The target is the Helicase superfamily 3 single-stranded DNA/RNA virus domain-containing protein from Caenorhabditis.

Target sequence: MVLRLSWQSTILVVGPSGQGKSTLARQIVEQRNTIFDANSKVCFWYYDTFESVPDSLKNRPEILLREGLPNLEELKKYKDQQAMVVIDDLMTKIDQNSGMERLVSVLAHHYNMTIMFLLHTIFYSKVIRNLRLQASYIILFKNNADKSSVSCLGSQLMPGQCKTFLAVYKDATSQPYTYLLIDLHKNCPDELRLRDNILPSKITHVFIPKS

Starting minibinder: DDDAADRAIEKIEEPQPNGKGQPRGYIAVTRRKDDDGNSSIRVTLVIREKSDDIYAASIQELGSNDPRRDNLDRIYRLMLDVMSLLIRLIRDNN

Backbone model:
């Protein structure tokens, strides 16, 4: 891995079922202290159904499995451990919770935590759209069924250069289980925002628009 | 170690059949062996034309499991800053 991701971040991992979203999330959790500038001791994994949780996470004492949405009172007890918080496929419950934006802000700014959302889309609801505006990183898997959402995102991130964005996205997602990283962190140089692979010991491509 | 860098340079600089994707530049960050260790870590950066509208920079890391990872991260960040400046210079000259 060439560039570590910043801790205290909000990460959106976006893609349909079967594209590698859960596999990447597990790999990020397992290697989080190499991927991020962090010394994380614990990970909370919030799920909708227990059967959807990767089996390799079910036997680890540092992985705290929880059904439903996060409880701020419980998470407060872990603020000294640089916990990672994963919210796995809870889009309907997220939409029903008006406090989700405040939760993200508290975890990042007051609890020194990184939160990762696993989502099918980023244009589902007003709550999801607001989470996107707070995201430090967006990871996009291939989505053959909803190309309009990727195009809309490209028009917002690269006004007047949406075709270039779509070409980068298509290239980055051209192989099975590959993805585009969009680095929206305030400290990222503009030339480095579009990348692929974030996992250690692999080649990373940075895609730079010529104009 | 030096041989590995030379092989990486040779592979990256090979012409592409369609004329696109030829290297525009090469940067390597090499970490020397210390008196206590025998590992050599290299970071190779290649900047290529991907299409008429896109440059792609390929970044390859060898020996990433070094216990002195924090120092490597500082070197990587400096190299990425240099890469940003180099890309801007290439873009300005085209």
């Amino acid at each position: 891995m060439v560039l570590r991701l910043s801790w205290q971040s909000t990460i959106l991992v976006v893609g349909p079922s079967g594209q590698g979203k859960s596999t990447l999330a597990r790999q990020i959790v397992e290697q989080r202290n190499t991927i991020f500038d962090a010394n994380s001791k614990v990970c909370f994994w919030y799920y909708d159904t227990f059967e959807s949780v990767p089996d390799s996470l079910k036997n680890r004492p540092e992985i705290l499995l929880r059904e439903g949405l996060p409880n701020l009172e419980e998470l407060k007890k872990y603020k000294d451990q640089q916990a990672m918080v994963v919210i796995d496929d809870l889009m309907t419950k997220i939409d029903q919770n008006s406090g989700m934006e405040r939760l993200v802000s508290v975890l990042a700014h007051h609890y020194n935590m990184t939160i990762m959302f696993l989502l099918h889309t980023i244009f589902y609801s007003k709550v999801i759209r607001n989470l996107r505006l707070q995201a430090s990183y967006i990871i996009l898997f291939k989505n053959n069924a909803d190309k309009s959402s990727v195009s809309c995102l490209g028009s917002q991130l690269m006004p007047g250069q949406c075709k270039t964005f779509l070409a980068v996205y298509k290239d980055a997602t051209s192989q099975p289980y590959t993805y585009l990283l969009i680095d929206l962190h305030k400290n990222c140089p503009d030339e480095l925002r579009l990348r692929d692979n974030i996992l250690p010991s692999k080649i990373t491509h940075v895609f730079i628009p010529k104009s | 170690d030096d041989d590995a860098a030379d092989r990486a340079i040779e592979k990256i600089e090979e012409p592409q059949p369609n004329g696109k994707g030829q290297p525009r530049g090469y940067i390597a960050v090499t970490r020397r062996k210390d008196d206590d260790g025998n590992s050599s870590i290299r970071v190779t950066l290649v900047i290529r034309e991907k299409s008429d509208d896109i440059y792609a920079a390929s970044i390859q890391e060898l020996g990433s499991n070094d216990p002195r990872r924090d120092n490597l991260d500082r070197i990587y960040r400096l190299m990425l800053d240099v890469m940003s400046l180099l890309i801007r210079l290439i873009r300005d000259n085209n």

Every structure and outcome here comes from computation, with no affinity ever measured.

What does I59→L + S84→K do, in the binder's third strand and second helix?

Prediction: Computed binding goes down. Neither this variant nor the starting design settles into a reliable pose, so no contacts can explain the drop. The starting design remains the running best.

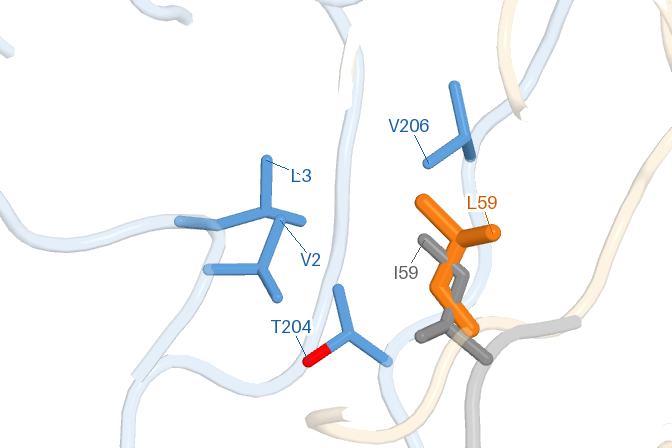
I59→L beside target V2, L3, T204 and V206, with the old side chain gray, the new one orange and target residues blue. Only one of the repeated predictions is pictured each time, with dashes for its possible hydrogen bonds; the description keeps to bonds found in a majority of the models.

How does A56→V, in the third strand, fare?

Prediction: Predicted affinity is higher. A credible pose now appears, with V56 resting against target H205 and F207. Valine favors strands and offers more nonpolar surface than alanine, either of which could help seat the binder. This becomes the running best.

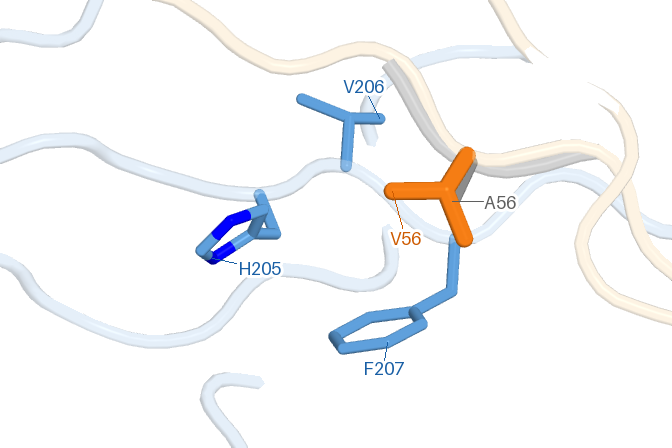
A56→V with target H205, V206 and F207.

What about Q60→R, further along that strand?

Prediction: Computed binding is about the same. Arginine lies against target I203 just as glutamine does, and binder S58 picks up a hydrogen bond to target H205. The added charge brings no evident benefit, and Q60 stays.

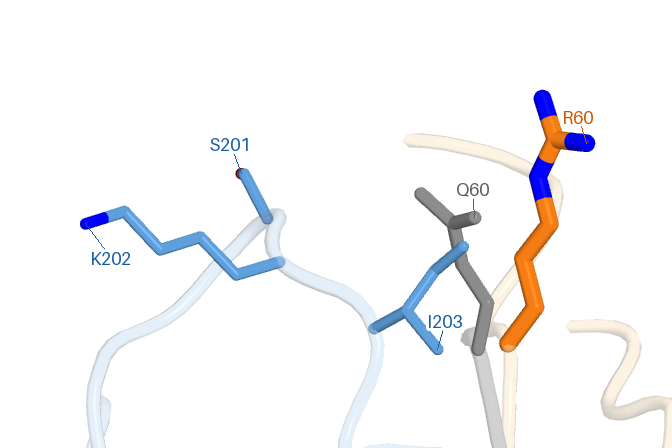
Q60→R near target S201, K202 and I203.

What comes of K11→H + E49→A, in the first helix and second strand?

Prediction: The design is less likely to bind, by the model. Its pose becomes uncertain. In the running best, K11 has no lasting contact with the target, while E49 touches target K210 and forms a salt bridge with it. Losing that charge pair is the likelier cause, though the two mutations are not tested apart.

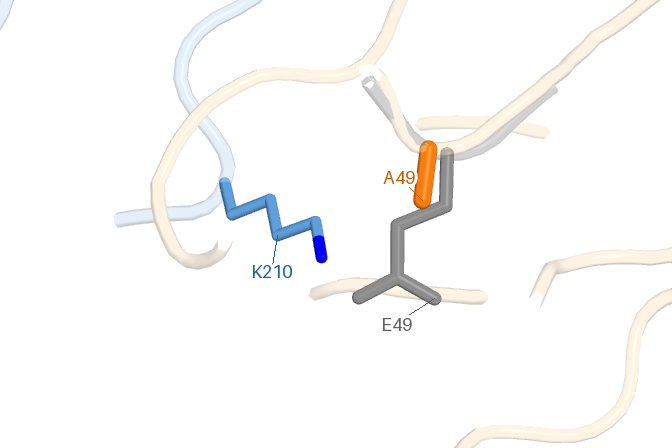
E49→A beside target K210.

Where does D53→Y, in the third strand, take the design?

Prediction: Predicted affinity is far lower. D53 makes a backbone hydrogen bond with target K210, whereas the tyrosine variant has no dependable pose. Tyrosine could make the same backbone bond, so the trouble may be fitting its large ring at the interface.

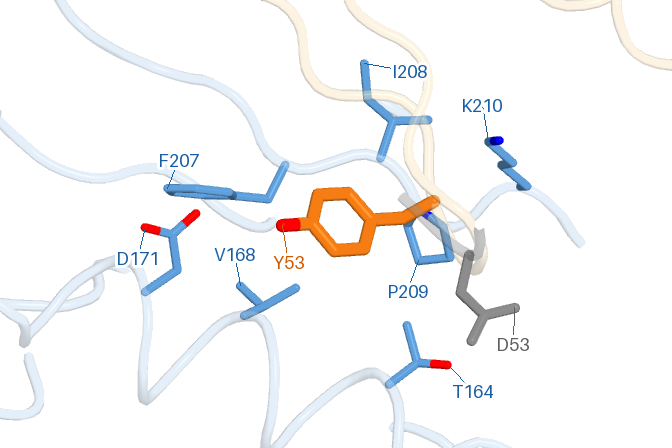
D53→Y laid onto the earlier design's pose, near target V168, D171, F207 and K210.

And I54→T, one residue along?

Prediction: Computed binding goes down. I54 sits against T164 and V168 on a target helix, while threonine touches target F207 instead. Binder I59 and L80 gain contacts with target V2 and L3, respectively, but these do not compensate. The helix patch seems to prefer the larger, fully nonpolar side chain, so I54 is kept.

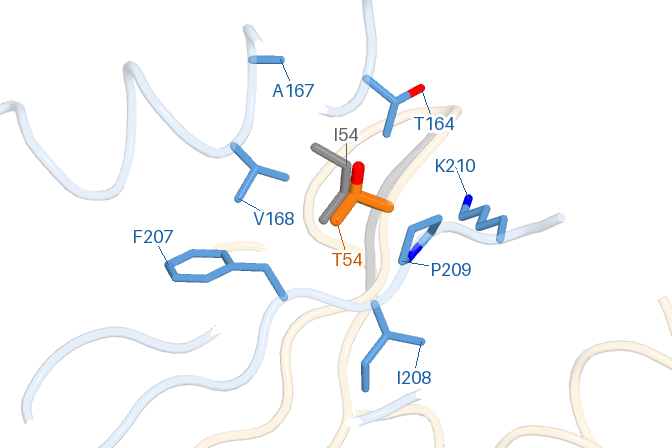
I54→T with target T164, V168 and F207.

What happens with A57→N, also in the third strand?

Prediction: By the model, the binder is much less likely to bind. A57 pairs backbone to backbone with target V206, and with asparagine the model cannot place the binder confidently. Asparagine is polar and a poor strand former, so it may unsettle this pairing.

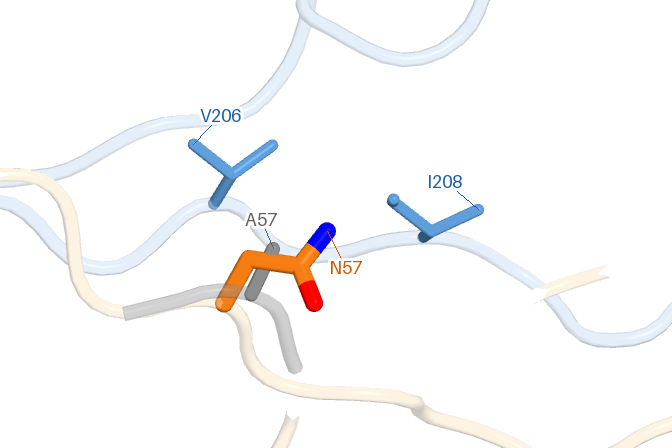
A57→N beside target V206 and I208.

How does the second helix respond to I75→M + Y76→F?

Prediction: Predicted affinity is higher. Position 75 makes no stable target contact with either side chain. Y76 touches target M1, V2 and R4 and hydrogen-bonds to the M1 backbone, while F76 keeps only the packing against M1 and V2. Elsewhere, binder S58 gains a hydrogen bond to target H205, and binder M83 leaves target L192.

A ring without a hydroxyl may suit the target's greasy N-terminus, but M75 could also contribute through the binder's own fold. Both mutations join the running best.

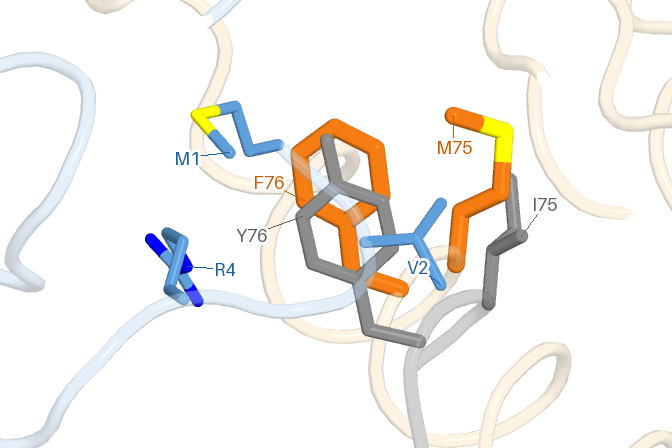
I75→M + Y76→F with target M1, V2 and R4.

What follows from D53→I + S58→I, both in the third strand?

Prediction: Computed binding goes up. The pose shifts, and I53 nestles against target A167, V168 and F207. I58 gives up serine's hydrogen bond to target H205, packs against L3 and V206, and bonds to the T204 backbone.

The strand appears to slide by one residue. Binder D52 takes over the backbone pairing with target K210 from position 53, and I54 pairs with target I208. The salt bridge to target D171 passes from binder K50 to K20, and binder V43 loses touch with target V2. Two strand-friendly isoleucines meeting nonpolar patches plausibly explain the gain, though neither can take sole credit. Both are carried forward.

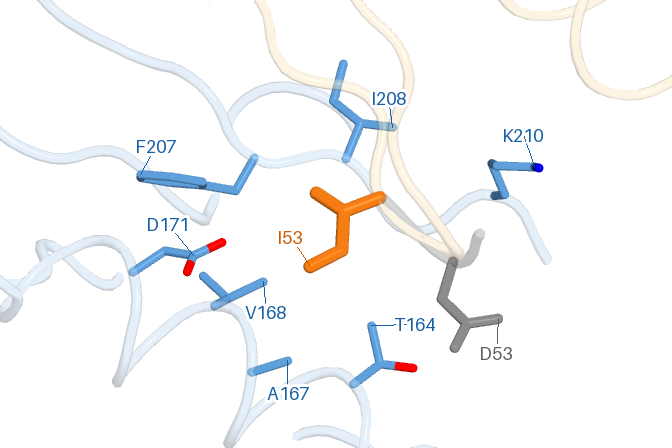
D53→I with target A167, V168, F207 and K210.

What is the effect of V56→Q + Q60→R on the same strand?

Prediction: Predicted affinity is much lower. V56 now holds the backbone bond to target V206, but Q56 only leans on target H205. Q60 touches target M1 and hydrogen-bonds to the V2 backbone, while R60 turns to target I203. The pose moves, costing the binder's K20 salt bridge, D52 backbone bond and I53 contact with target A167.

Q60→R was harmless earlier, which casts suspicion on losing valine. That was in a different pose, however, so either mutation may be responsible.

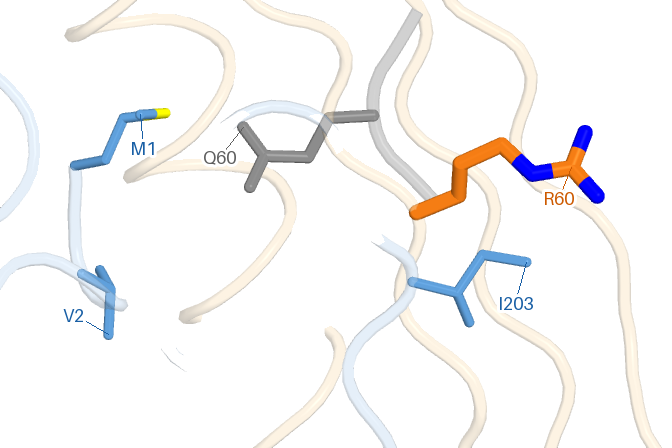
Q60→R with target M1, V2 and I203.

How about I41→H + I54→L, in the second and third strands?

Prediction: Computed binding falls sharply. Position 41 stays clear of the target, and L54 keeps isoleucine's backbone bond to target I208 and its contact with K210. Binder S84 loses its hydrogen bond to target E191, but that alone hardly explains so large a drop.

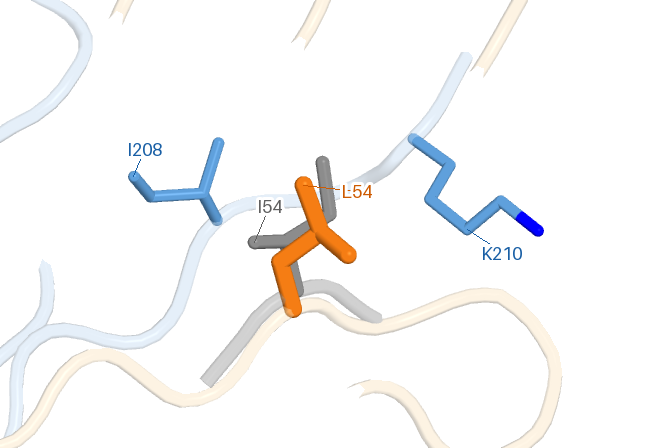
I54→L beside target I208 and K210.

What does the model make of S51→G + R69→D, in the second strand and second helix?

Prediction: The design is about as likely to bind as the running best. G51 preserves serine's backbone hydrogen bond to target K210. R69 lies against target R4, positive beside positive, while D69 finds no steady partner. Relief from repulsion may be offset by lost packing, and neither mutation is kept.

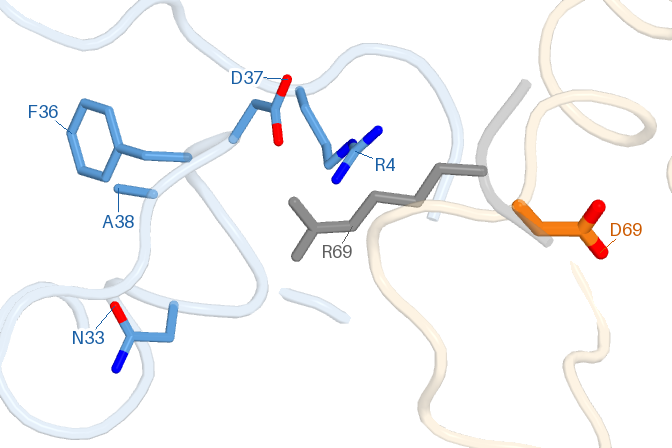
R69→D near target R4, D37 and A38.

What results from I9→E + I54→L, in the first helix and third strand?

Prediction: Predicted affinity is far lower. Position 9 has no regular target contact before or after, and L54 again retains its contacts with target I208 and K210. Binder I53 gains target T164, but binder Q60 stops packing on target M1, and binder L72 loses both M1 and V2.

Leucine is common to two large drops. It branches farther from the backbone than isoleucine and may support the strand less well, though a charge at position 9 could also disturb the fold.

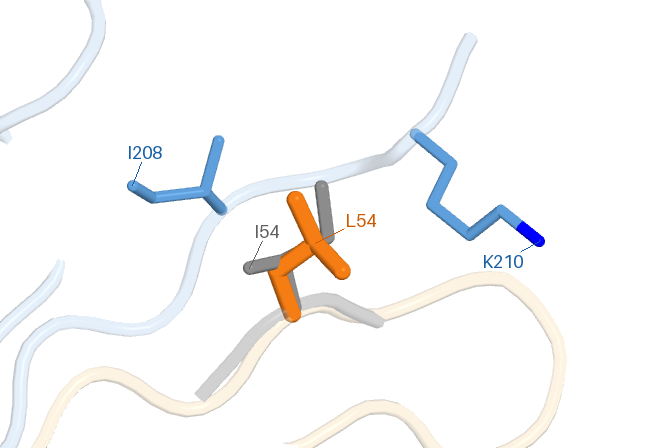
I54→L with target I208 and K210.

What happens when the pair is I41→H + R69→D?

Prediction: Computed binding holds roughly steady. H41 does not engage the target, D69 gives up the contact with target R4, and binder L72 slips off target M1. The running best is unchanged. Since H41 is tolerated here, I54→L looks more like the cause of the drop when those two came together.

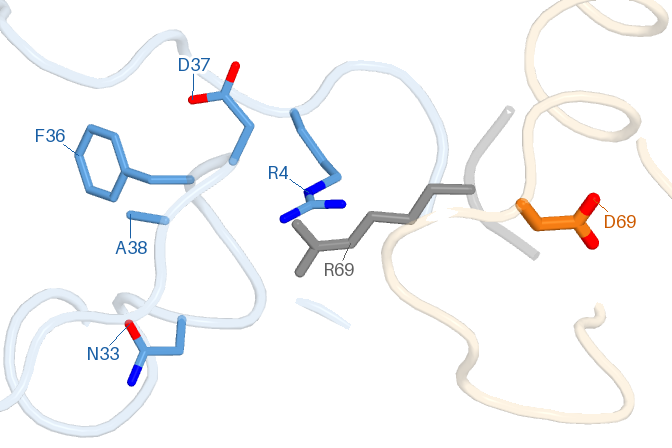
R69→D beside target R4, F36 and D37.

How does I53→F + L80→F play out, in the third strand and second helix?

Prediction: The model finds this design much less likely to bind. No trustworthy pose remains. In the running best, I53 fits against target A167, V168 and F207, and L80 against target L192. Either new ring could crowd its site, and the earlier result with tyrosine also suggests that position 53 dislikes aromatics.

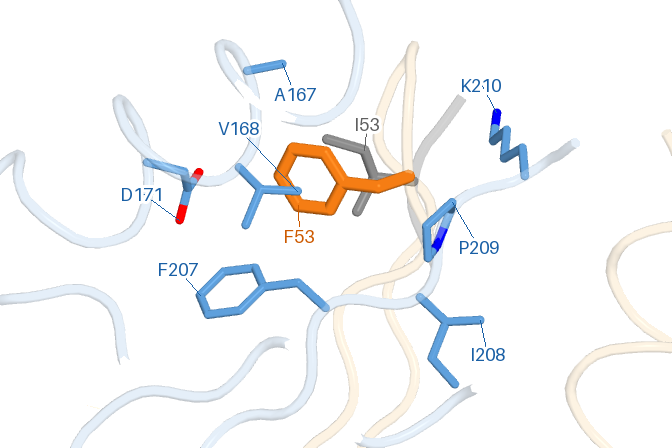
I53→F near target A167, V168 and F207.

What does I58→V + S84→A change, in that same strand and helix?

Prediction: Predicted affinity is lower. V58 keeps the backbone bond to target T204 and the packing on L3, but no longer reaches V206. A84 merely grazes target E191, to which serine hydrogen-bonds. Each smaller side chain sheds an interaction, and either loss could account for the decline.

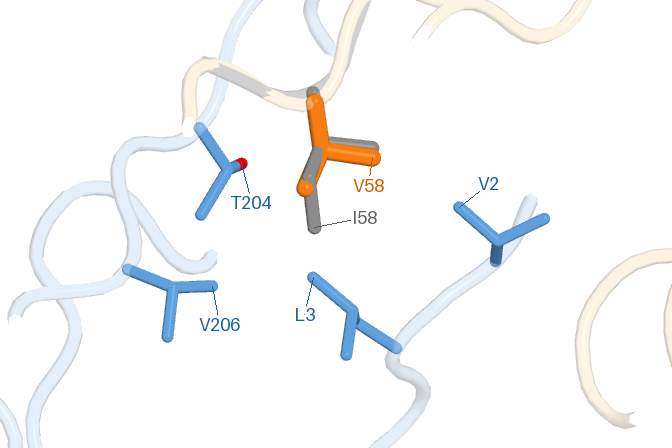
I58→V with target L3, T204 and V206.

And I9→A + R91→L, in the first and second helices?

Prediction: Computed binding goes down steeply. Position 9 remains off the interface. R91 hydrogen-bonds to the backbone of target P209 and K210, whereas leucine can only rest against K210. As the pose shifts, binder L72 loses target M1 and V2, and binder S84 loses target E191.

New contacts, including a salt bridge from binder R88 to E191, do not make up for this. Arginine probably anchors this end of the interface, although A9 may also weaken the binder's core.

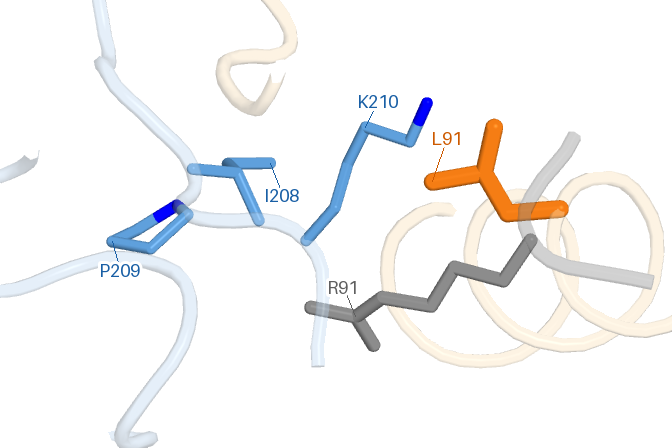
R91→L with target I208, P209 and K210.

The best design overall carries D53→I + A56→V + S58→I + I75→M + Y76→F. Its predicted affinity is far higher than the starting design's, and its interface is modelled with confidence.

Final sequence: DDDAADRAIEKIEEPQPNGKGQPRGYIAVTRRKDDDGNSSIRVTLVIREKSDIIYVAIIQELGSNDPRRDNLDRMFRLMLDVMSLLIRLIRDNN

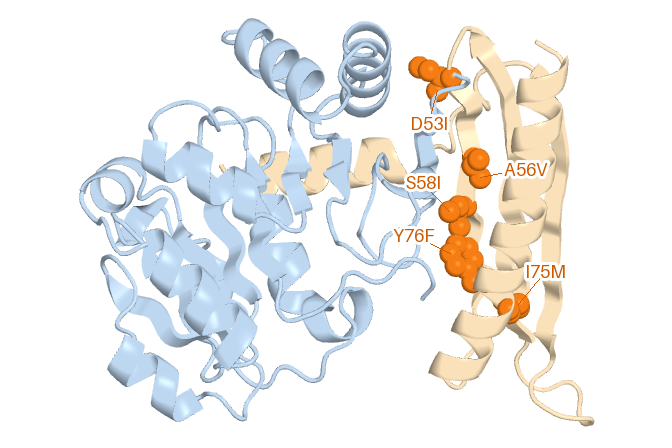
The final complex, with the target pale blue, the binder pale orange and side chains that differ from the start as orange spheres.

The predictions favor a binder that lays a strand along target T204 to K210, with backbone bonds from binder positions 52, 54, 56 and 58. Branched nonpolar side chains suit this strand: I53 against target A167, V168 and F207, I58 against target L3 and V206, and I54 and V56 in between. Along the binder's second helix, nonpolar L72 and F76 cover the target's N-terminus, while L80 and I87 meet target L192 and I208.

Polar partners ring this core in the model. Binder E49 pairs with target K210, K20 and Y55 with target D171, and D73 with target R4. Binder S84 hydrogen-bonds to target E191, and Q60 and R91 to the target's backbone.

The computed results argue against aromatics at binder position 53, leucine or threonine at 54, and asparagine at 57. Less certainly, since the evidence comes from paired mutations, they discourage glutamine at 56, a shorter side chain at 58, and removing the polar groups of E49, S84 or R91.